# Substitutions in a nanobody directed at a molybdopterin synthase subunit

The target was the molybdopterin synthase sulfur carrier subunit from Verrucomicrobiota: MTVKILFFSLLREIVGKEEVELQVNFEPCTVGSILNQVYIQWPSLKDWDSSILISLDLDYVNREVEVVDGQVIALMPPLQGG

The starting binder was a nanobody (VHH): QVQLVESGGGLVQVGGSLRLSCVVSGSDVRLLLIGWYRQAPGKRREMVADILFNDIPDYAGSVKGRFTISRDNAKKTSYLQMNNVKPEDTGVYYCRLSDRGSYWGQGTQVTVSS

Residues are numbered sequentially along each chain, without an antibody numbering scheme. Every structure here was predicted, and every outcome was inferred from those models without measurement.

## The site

The site lay largely on the target's strands and loops, where Leu6, Phe8, Leu58, Val72 and Met76 formed a hydrophobic surface. The starting binder covered it with Leu32 and Leu33 from its first complementarity-determining region (CDR1) and with Leu52, Phe53 and Ile56 from CDR2.

Salt bridges accompanied this packing. Binder Arg30 paired with target Asp57, and binder Asp50 and Asp58 shared target Arg12. In the binder's CDR3, Arg96 engaged target Glu18 and Glu19, while Arg100 reached target Glu21.

Each candidate carried one substitution and was compared with the current lead, the best design up to that point.

## Leu33 to Asn

Replacing Leu33 with Asn in CDR1 was strongly disfavored by the calculation. The leucine had rested against target Leu6 and Phe8, whereas the candidate could not be placed reliably on the target. Asparagine branches like leucine, but its amide needs hydrogen-bond partners that these two side chains cannot supply, which probably explained the loss. The starting design remained the current lead.

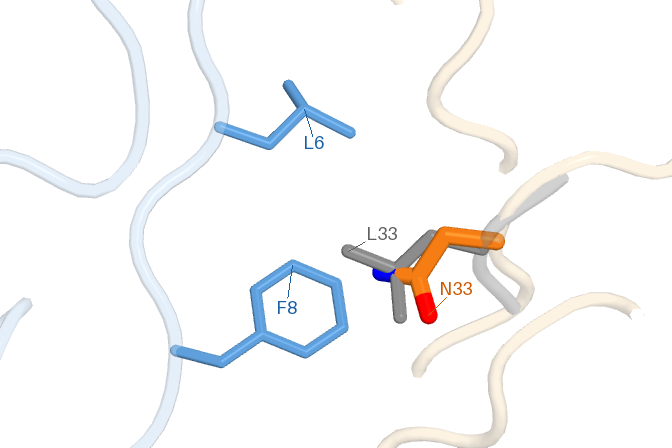
Leu33 to Asn beside target Leu6 and Phe8, with the old side chain in gray, the new one in orange and target residues in blue. Throughout, dashed lines are the polar contacts of just the one model drawn; the text follows the consensus of the predictions, so the two can differ.

## Ser98 to Asn

The substitution of Ser98 to Asn in CDR3 was predicted to strengthen binding. Serine had only grazed target Leu6, while asparagine formed a hydrogen bond to target Lys4. The longer side chain apparently brought a polar group within reach of a partner, with little existing contact to give up. Asn98 was carried forward.

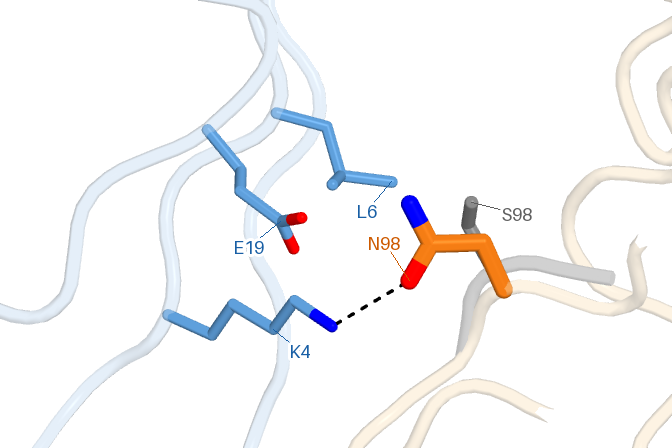
Ser98 to Asn, with target Lys4, Leu6 and Glu19.

## Gly101 to Phe

Changing Gly101 to Phe, also in CDR3, gave a better predicted binder. Both residues made only marginal contact with target Lys4, so direct packing did not explain the gain. The salt bridge from binder Arg100 to target Glu21, seen at the start but absent from the current lead's model, reappeared, which suggested an indirect effect on the loop. Phe101 joined Asn98 in the current lead.

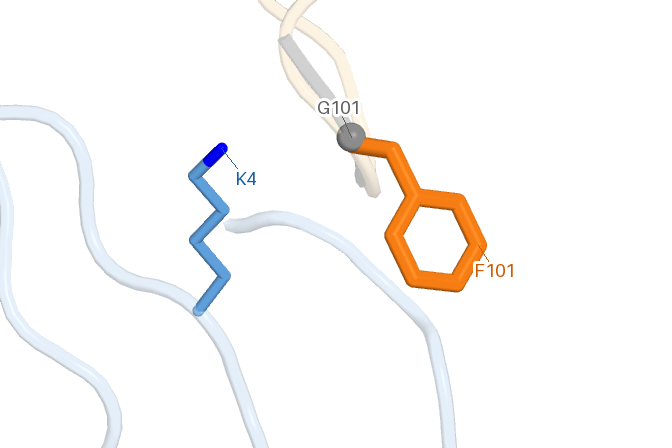
Gly101 to Phe, with target Lys4.

## Asp50 to Gly

In CDR2, Asp50 to Gly was predicted to weaken binding greatly. Aspartate had lain against target Phe8 and formed a salt bridge with target Arg12. Glycine has no side chain for either role, and the calculation found no dependable arrangement of the complex. Loss of the charge pair was a likely cause, perhaps compounded by a more flexible backbone. Asp50 was retained.

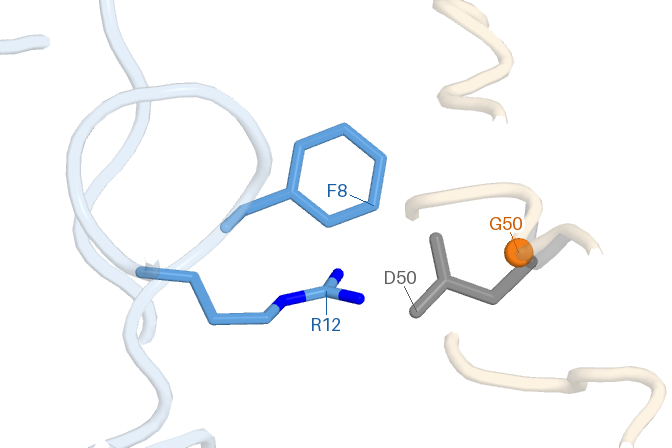
Asp50 to Gly, with the candidate laid onto the earlier design's pose beside target Phe8 and Arg12.

## Asn54 to Ser

Predicted binding was essentially unchanged by Asn54 to Ser in CDR2. Serine preserved the hydrogen bond to target Tyr60 and also packed against that residue, as binder Phe53 now did. Meanwhile, binder Leu32 exchanged contact with target Leu6 for target Asp57, and binder Arg100 lost its salt bridge. Either small polar residue seemed able to serve the tyrosine, and the other changes may have cancelled out. The current lead kept Asn54.

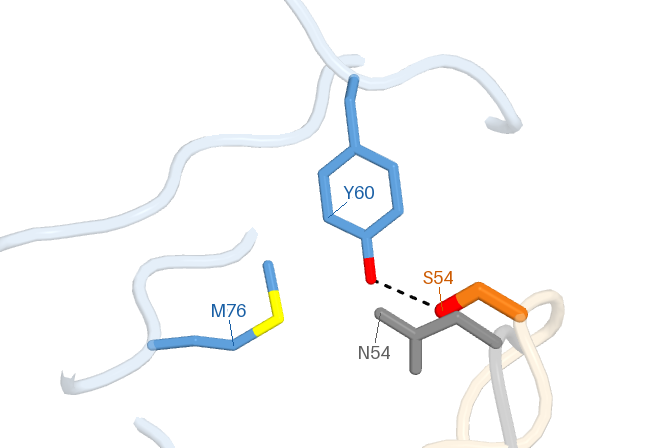
Asn54 to Ser, with target Tyr60 and Met76.

## Arg96 to Lys

The calculation neither favored nor disfavored Arg96 to Lys in CDR3. Lysine reproduced both of arginine's salt bridges, to target Glu18 and Glu19. This suggested that the acidic pair needed a positive charge on a long side chain, with no special requirement for a guanidinium group. The substitution was not adopted.

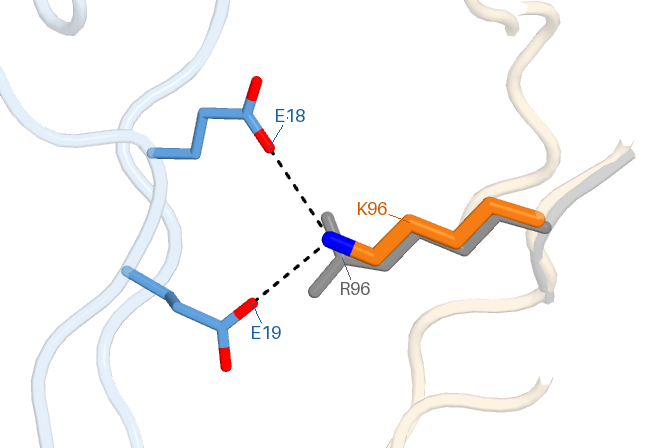
Arg96 to Lys, with target Glu18 and Glu19.

## Leu52 to Phe

The candidate carrying Leu52 to Phe in CDR2 was a much poorer predicted binder. Phenylalanine kept leucine's contacts with target Phe8 and Met76 and added target Ala74. However, binder Ile56 and Asp58 both lost their packing against target Phe8, and binder Leu32 lost target Leu6. The larger ring probably kept its neighbors from seating properly, so that a local gain came at the expense of the wider interface. Leu52 stayed.

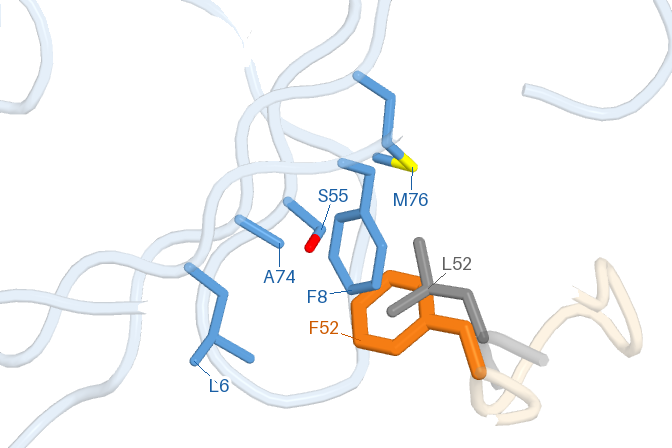
Leu52 to Phe, with target Leu6, Phe8, Ser55, Ala74 and Met76.

## Phe101 to Asn

Exchanging Phe101 for Asn left predicted binding about the same. Like the ring, the amide merely brushed target Lys4. Since two such different side chains performed alike, the earlier gain may have come from replacing glycine and restricting the loop's flexibility, although the contacts could not establish this. Phe101 remained in the current lead.

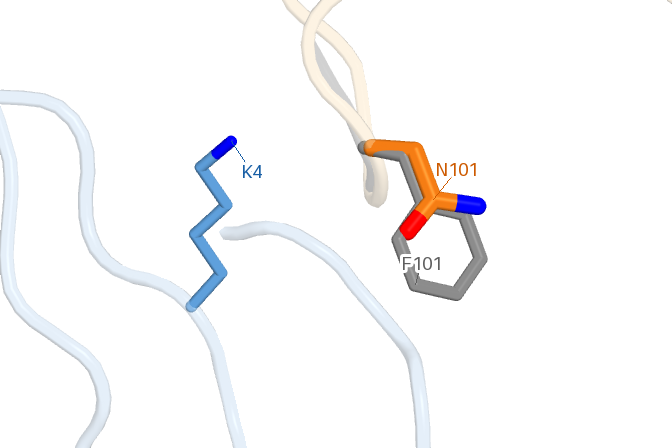
Phe101 to Asn, with target Lys4.

## Arg100 to Thr

At the adjacent position, Arg100 to Thr was disfavored by the calculation. Arginine had paired with target Glu21 and leaned against target Gly70. Threonine kept that packing, hydrogen-bonded to the backbone of target Gly70 and made a backbone hydrogen bond to target Lys4, but the salt bridge was gone. The added neutral bonds apparently did not repay the lost charge pair, and Arg100 was kept.

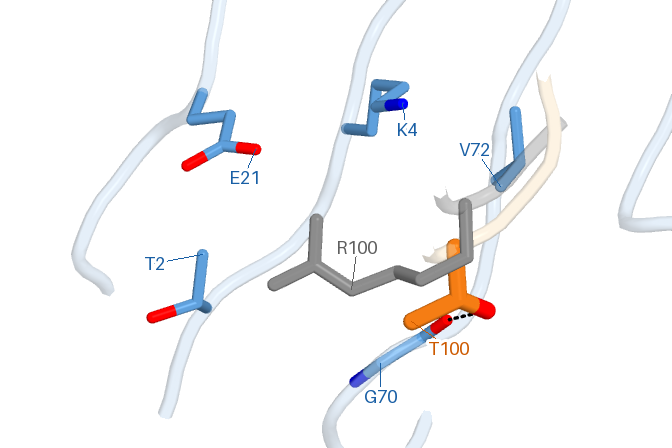
Arg100 to Thr, with target Thr2, Lys4, Glu21, Gly70 and Val72.

## Asp50 to Tyr

Substituting Tyr for Asp50 produced a far poorer predicted binder. Tyrosine still touched target Phe8 but formed no salt bridge with target Arg12, and the nanobody shifted on the site. New packing appeared, including binder Met47 against target Arg12, while binder Arg30 lost its salt bridge to target Asp57 and binder Leu32 left target Leu6. With both a tiny and a bulky neutral replacement disfavored, the negative charge seemed the important feature. The candidate was set aside.

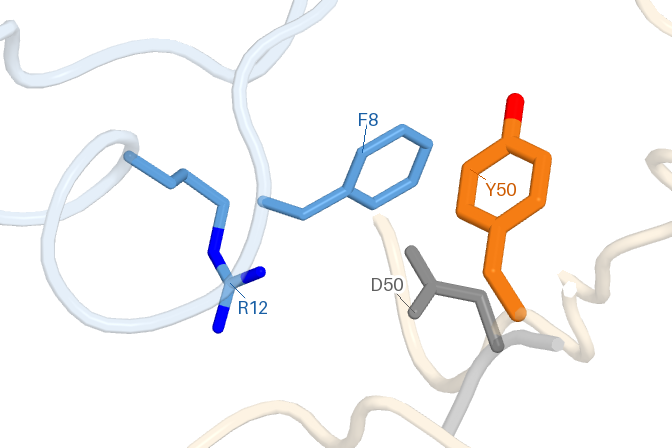
Asp50 to Tyr, with target Phe8 and Arg12.

## Leu52 to Tyr

Leu52 to Tyr was predicted to weaken binding sharply. To leucine's contacts with target Phe8 and Met76, tyrosine added packing against target Ala74 and a hydrogen bond to target Ser55. Binder Asp58 also gained a bond to the backbone of target Ser9. Yet the neighboring contacts lost with phenylalanine disappeared again, and binder Arg96 came close to the like-charged target Lys4. The shared losses pointed to aromatic bulk as the problem, and the current lead was unchanged.

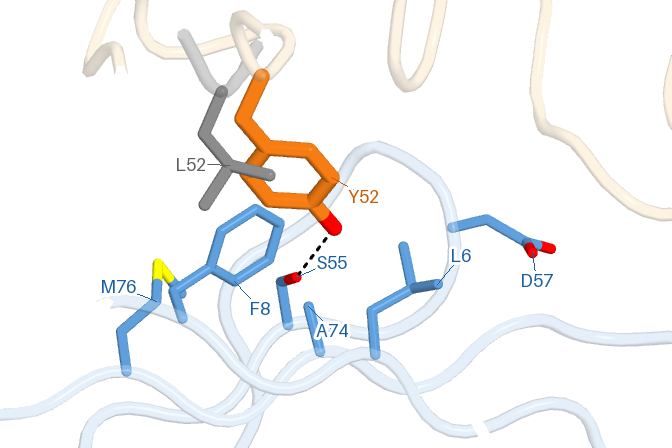
Leu52 to Tyr, with target Leu6, Phe8, Ser55, Asp57, Ala74 and Met76.

## Phe53 to Leu

The calculation strongly disfavored Phe53 to Leu in CDR2. The ring had covered target Ser55 and Leu58; leucine kept the latter but traded the serine for target Tyr60. Binder Asn54 lost its hydrogen bond to that tyrosine, although binder Leu52 gained contact with target Ala74. Hydrophobicity alone seemed insufficient here, and the flat ring may have helped position the loop. Phe53 was retained.

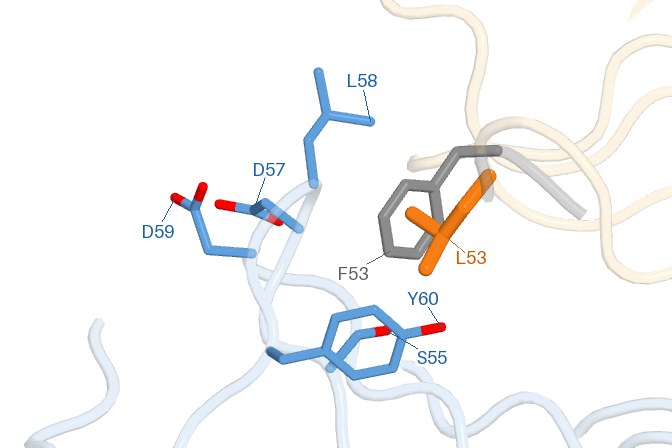
Phe53 to Leu, with target Ser55, Asp57, Leu58, Asp59 and Tyr60.

## Arg96 to Tyr

With Arg96 changed to Tyr, the candidate was a much poorer predicted binder. Two salt bridges gave way to a glancing contact with target Glu19. In addition, the binder's framework residue Tyr37 stopped packing against target Glu18, and binder Arg100 lost its pairing with target Glu21. Set beside the tolerated lysine, this result supported a need for positive charge. Arg96 stayed in place.

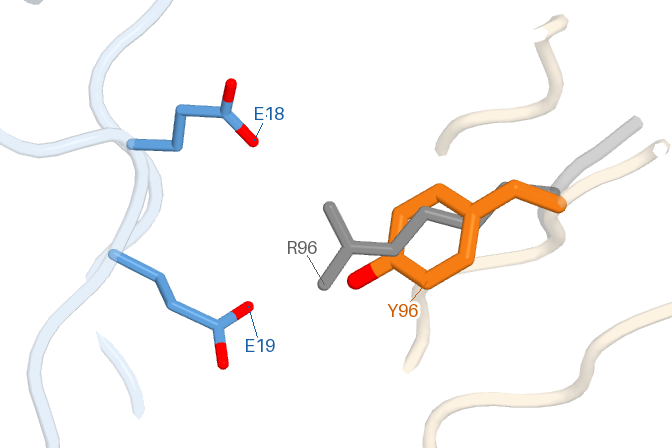
Arg96 to Tyr, with target Glu18 and Glu19.

## Ile56 to Arg

In CDR2, Ile56 to Arg was favored by the calculation. Arginine preserved isoleucine's packing against target Phe8 and Leu79, added target Pro77, and hydrogen-bonded to the backbone of target Pro77 and Pro78. Its methylene groups can stand in for a hydrophobic residue while its tip donates hydrogen bonds to carbonyl oxygens, a combination that probably accounted for the gain. Arg56 entered the current lead alongside Asn98 and Phe101.

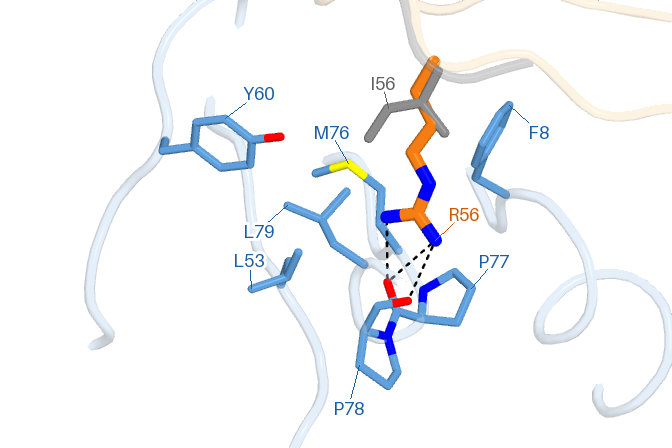
Ile56 to Arg, with target residues including Phe8, Pro77, Pro78 and Leu79.

## Asn54 to Arg

Nearby, Asn54 to Arg was predicted to weaken binding. Arginine lay against target Tyr60 without making asparagine's hydrogen bond, and binder Leu33 lost contact with target Phe8. New contacts from binder Phe53 to target Asp59 and from binder Arg56 to target Met76 did not compensate. Because serine had kept the bond and been tolerated, a short polar side chain appeared to suit this position. Asn54 was kept.

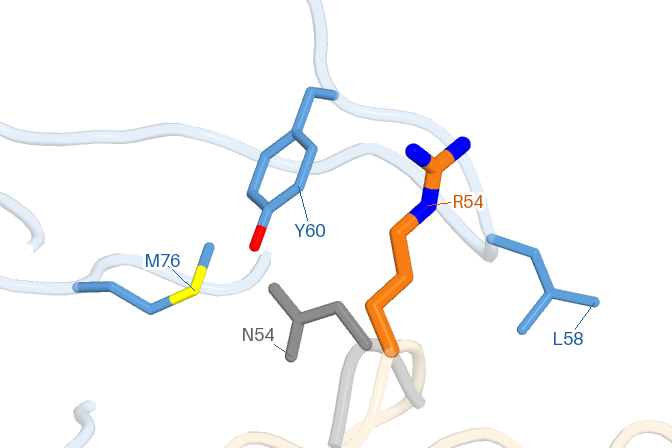
Asn54 to Arg, with target Leu58, Tyr60 and Met76.

## Arg96 to Glu

The substitution of Arg96 to Glu was heavily disfavored by the calculation. Arginine had bridged target Glu18 and Glu19, whereas glutamate yielded no trustworthy model of the complex. Repulsion from the two target carboxylates was the likely reason, consistent with the charge preference suggested by lysine and tyrosine. The candidate was discarded.

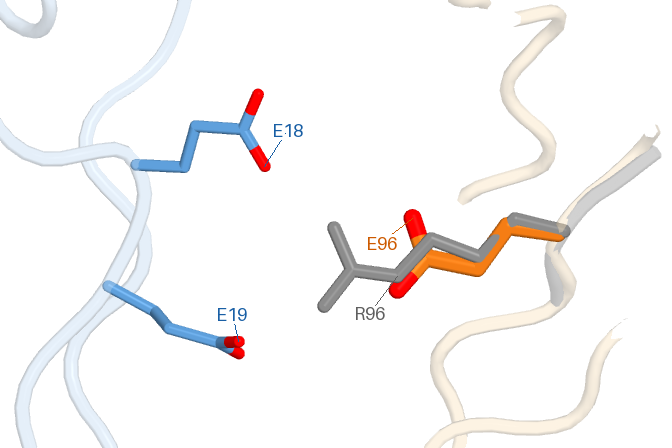
Arg96 to Glu, with the candidate laid onto the earlier design's pose beside target Glu18 and Glu19.

## The resulting design

The best design combined Ile56 to Arg, Ser98 to Asn and Gly101 to Phe: QVQLVESGGGLVQVGGSLRLSCVVSGSDVRLLLIGWYRQAPGKRREMVADILFNDRPDYAGSVKGRFTISRDNAKKTSYLQMNNVKPEDTGVYYCRLNDRFSYWGQGTQVTVSS

It was a far better predicted binder than the starting nanobody, and its interface was modelled with confidence. In this model, binder Asn98 hydrogen-bonded to both Lys4 and Glu19 of the target.

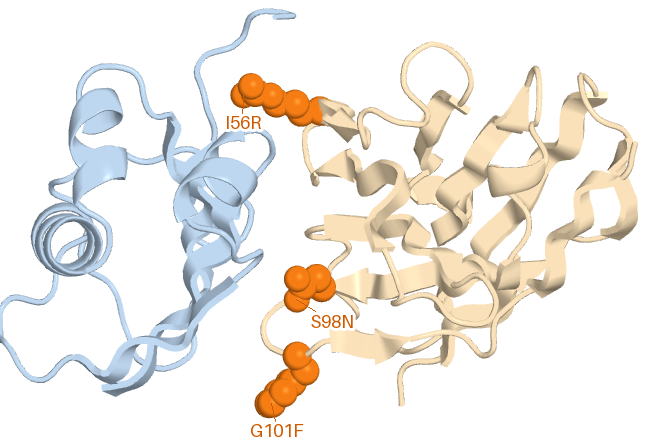
The whole final complex, with the target in pale blue, the binder in pale orange and the side chains that differ from the start as orange spheres.

## What this target wants from a binder

On the target's hydrophobic surface, the predictions favored nonpolar side chains of matching shape: leucines at binder positions 33 and 52 against target Phe8, and phenylalanine at 53 against target Leu58. They also favored complementary charges, with aspartate at binder position 50 for target Arg12, arginine or lysine at 96 for target Glu18 and Glu19, and arginine at 100 for target Glu21.

Added hydrogen bonds were favored where existing interactions survived, as with binder Arg56 and Asn98. Binder position 54 accepted asparagine or serine, and position 101 did equally well with phenylalanine or asparagine in place of glycine.

The predictions argued against asparagine at binder position 33, aromatic rings at 52, leucine at 53, arginine at 54, and removal of the charge at 50, 96 or 100. Extra contacts at one residue brought no predicted benefit when they cost the surrounding packing on target Leu6 and Phe8.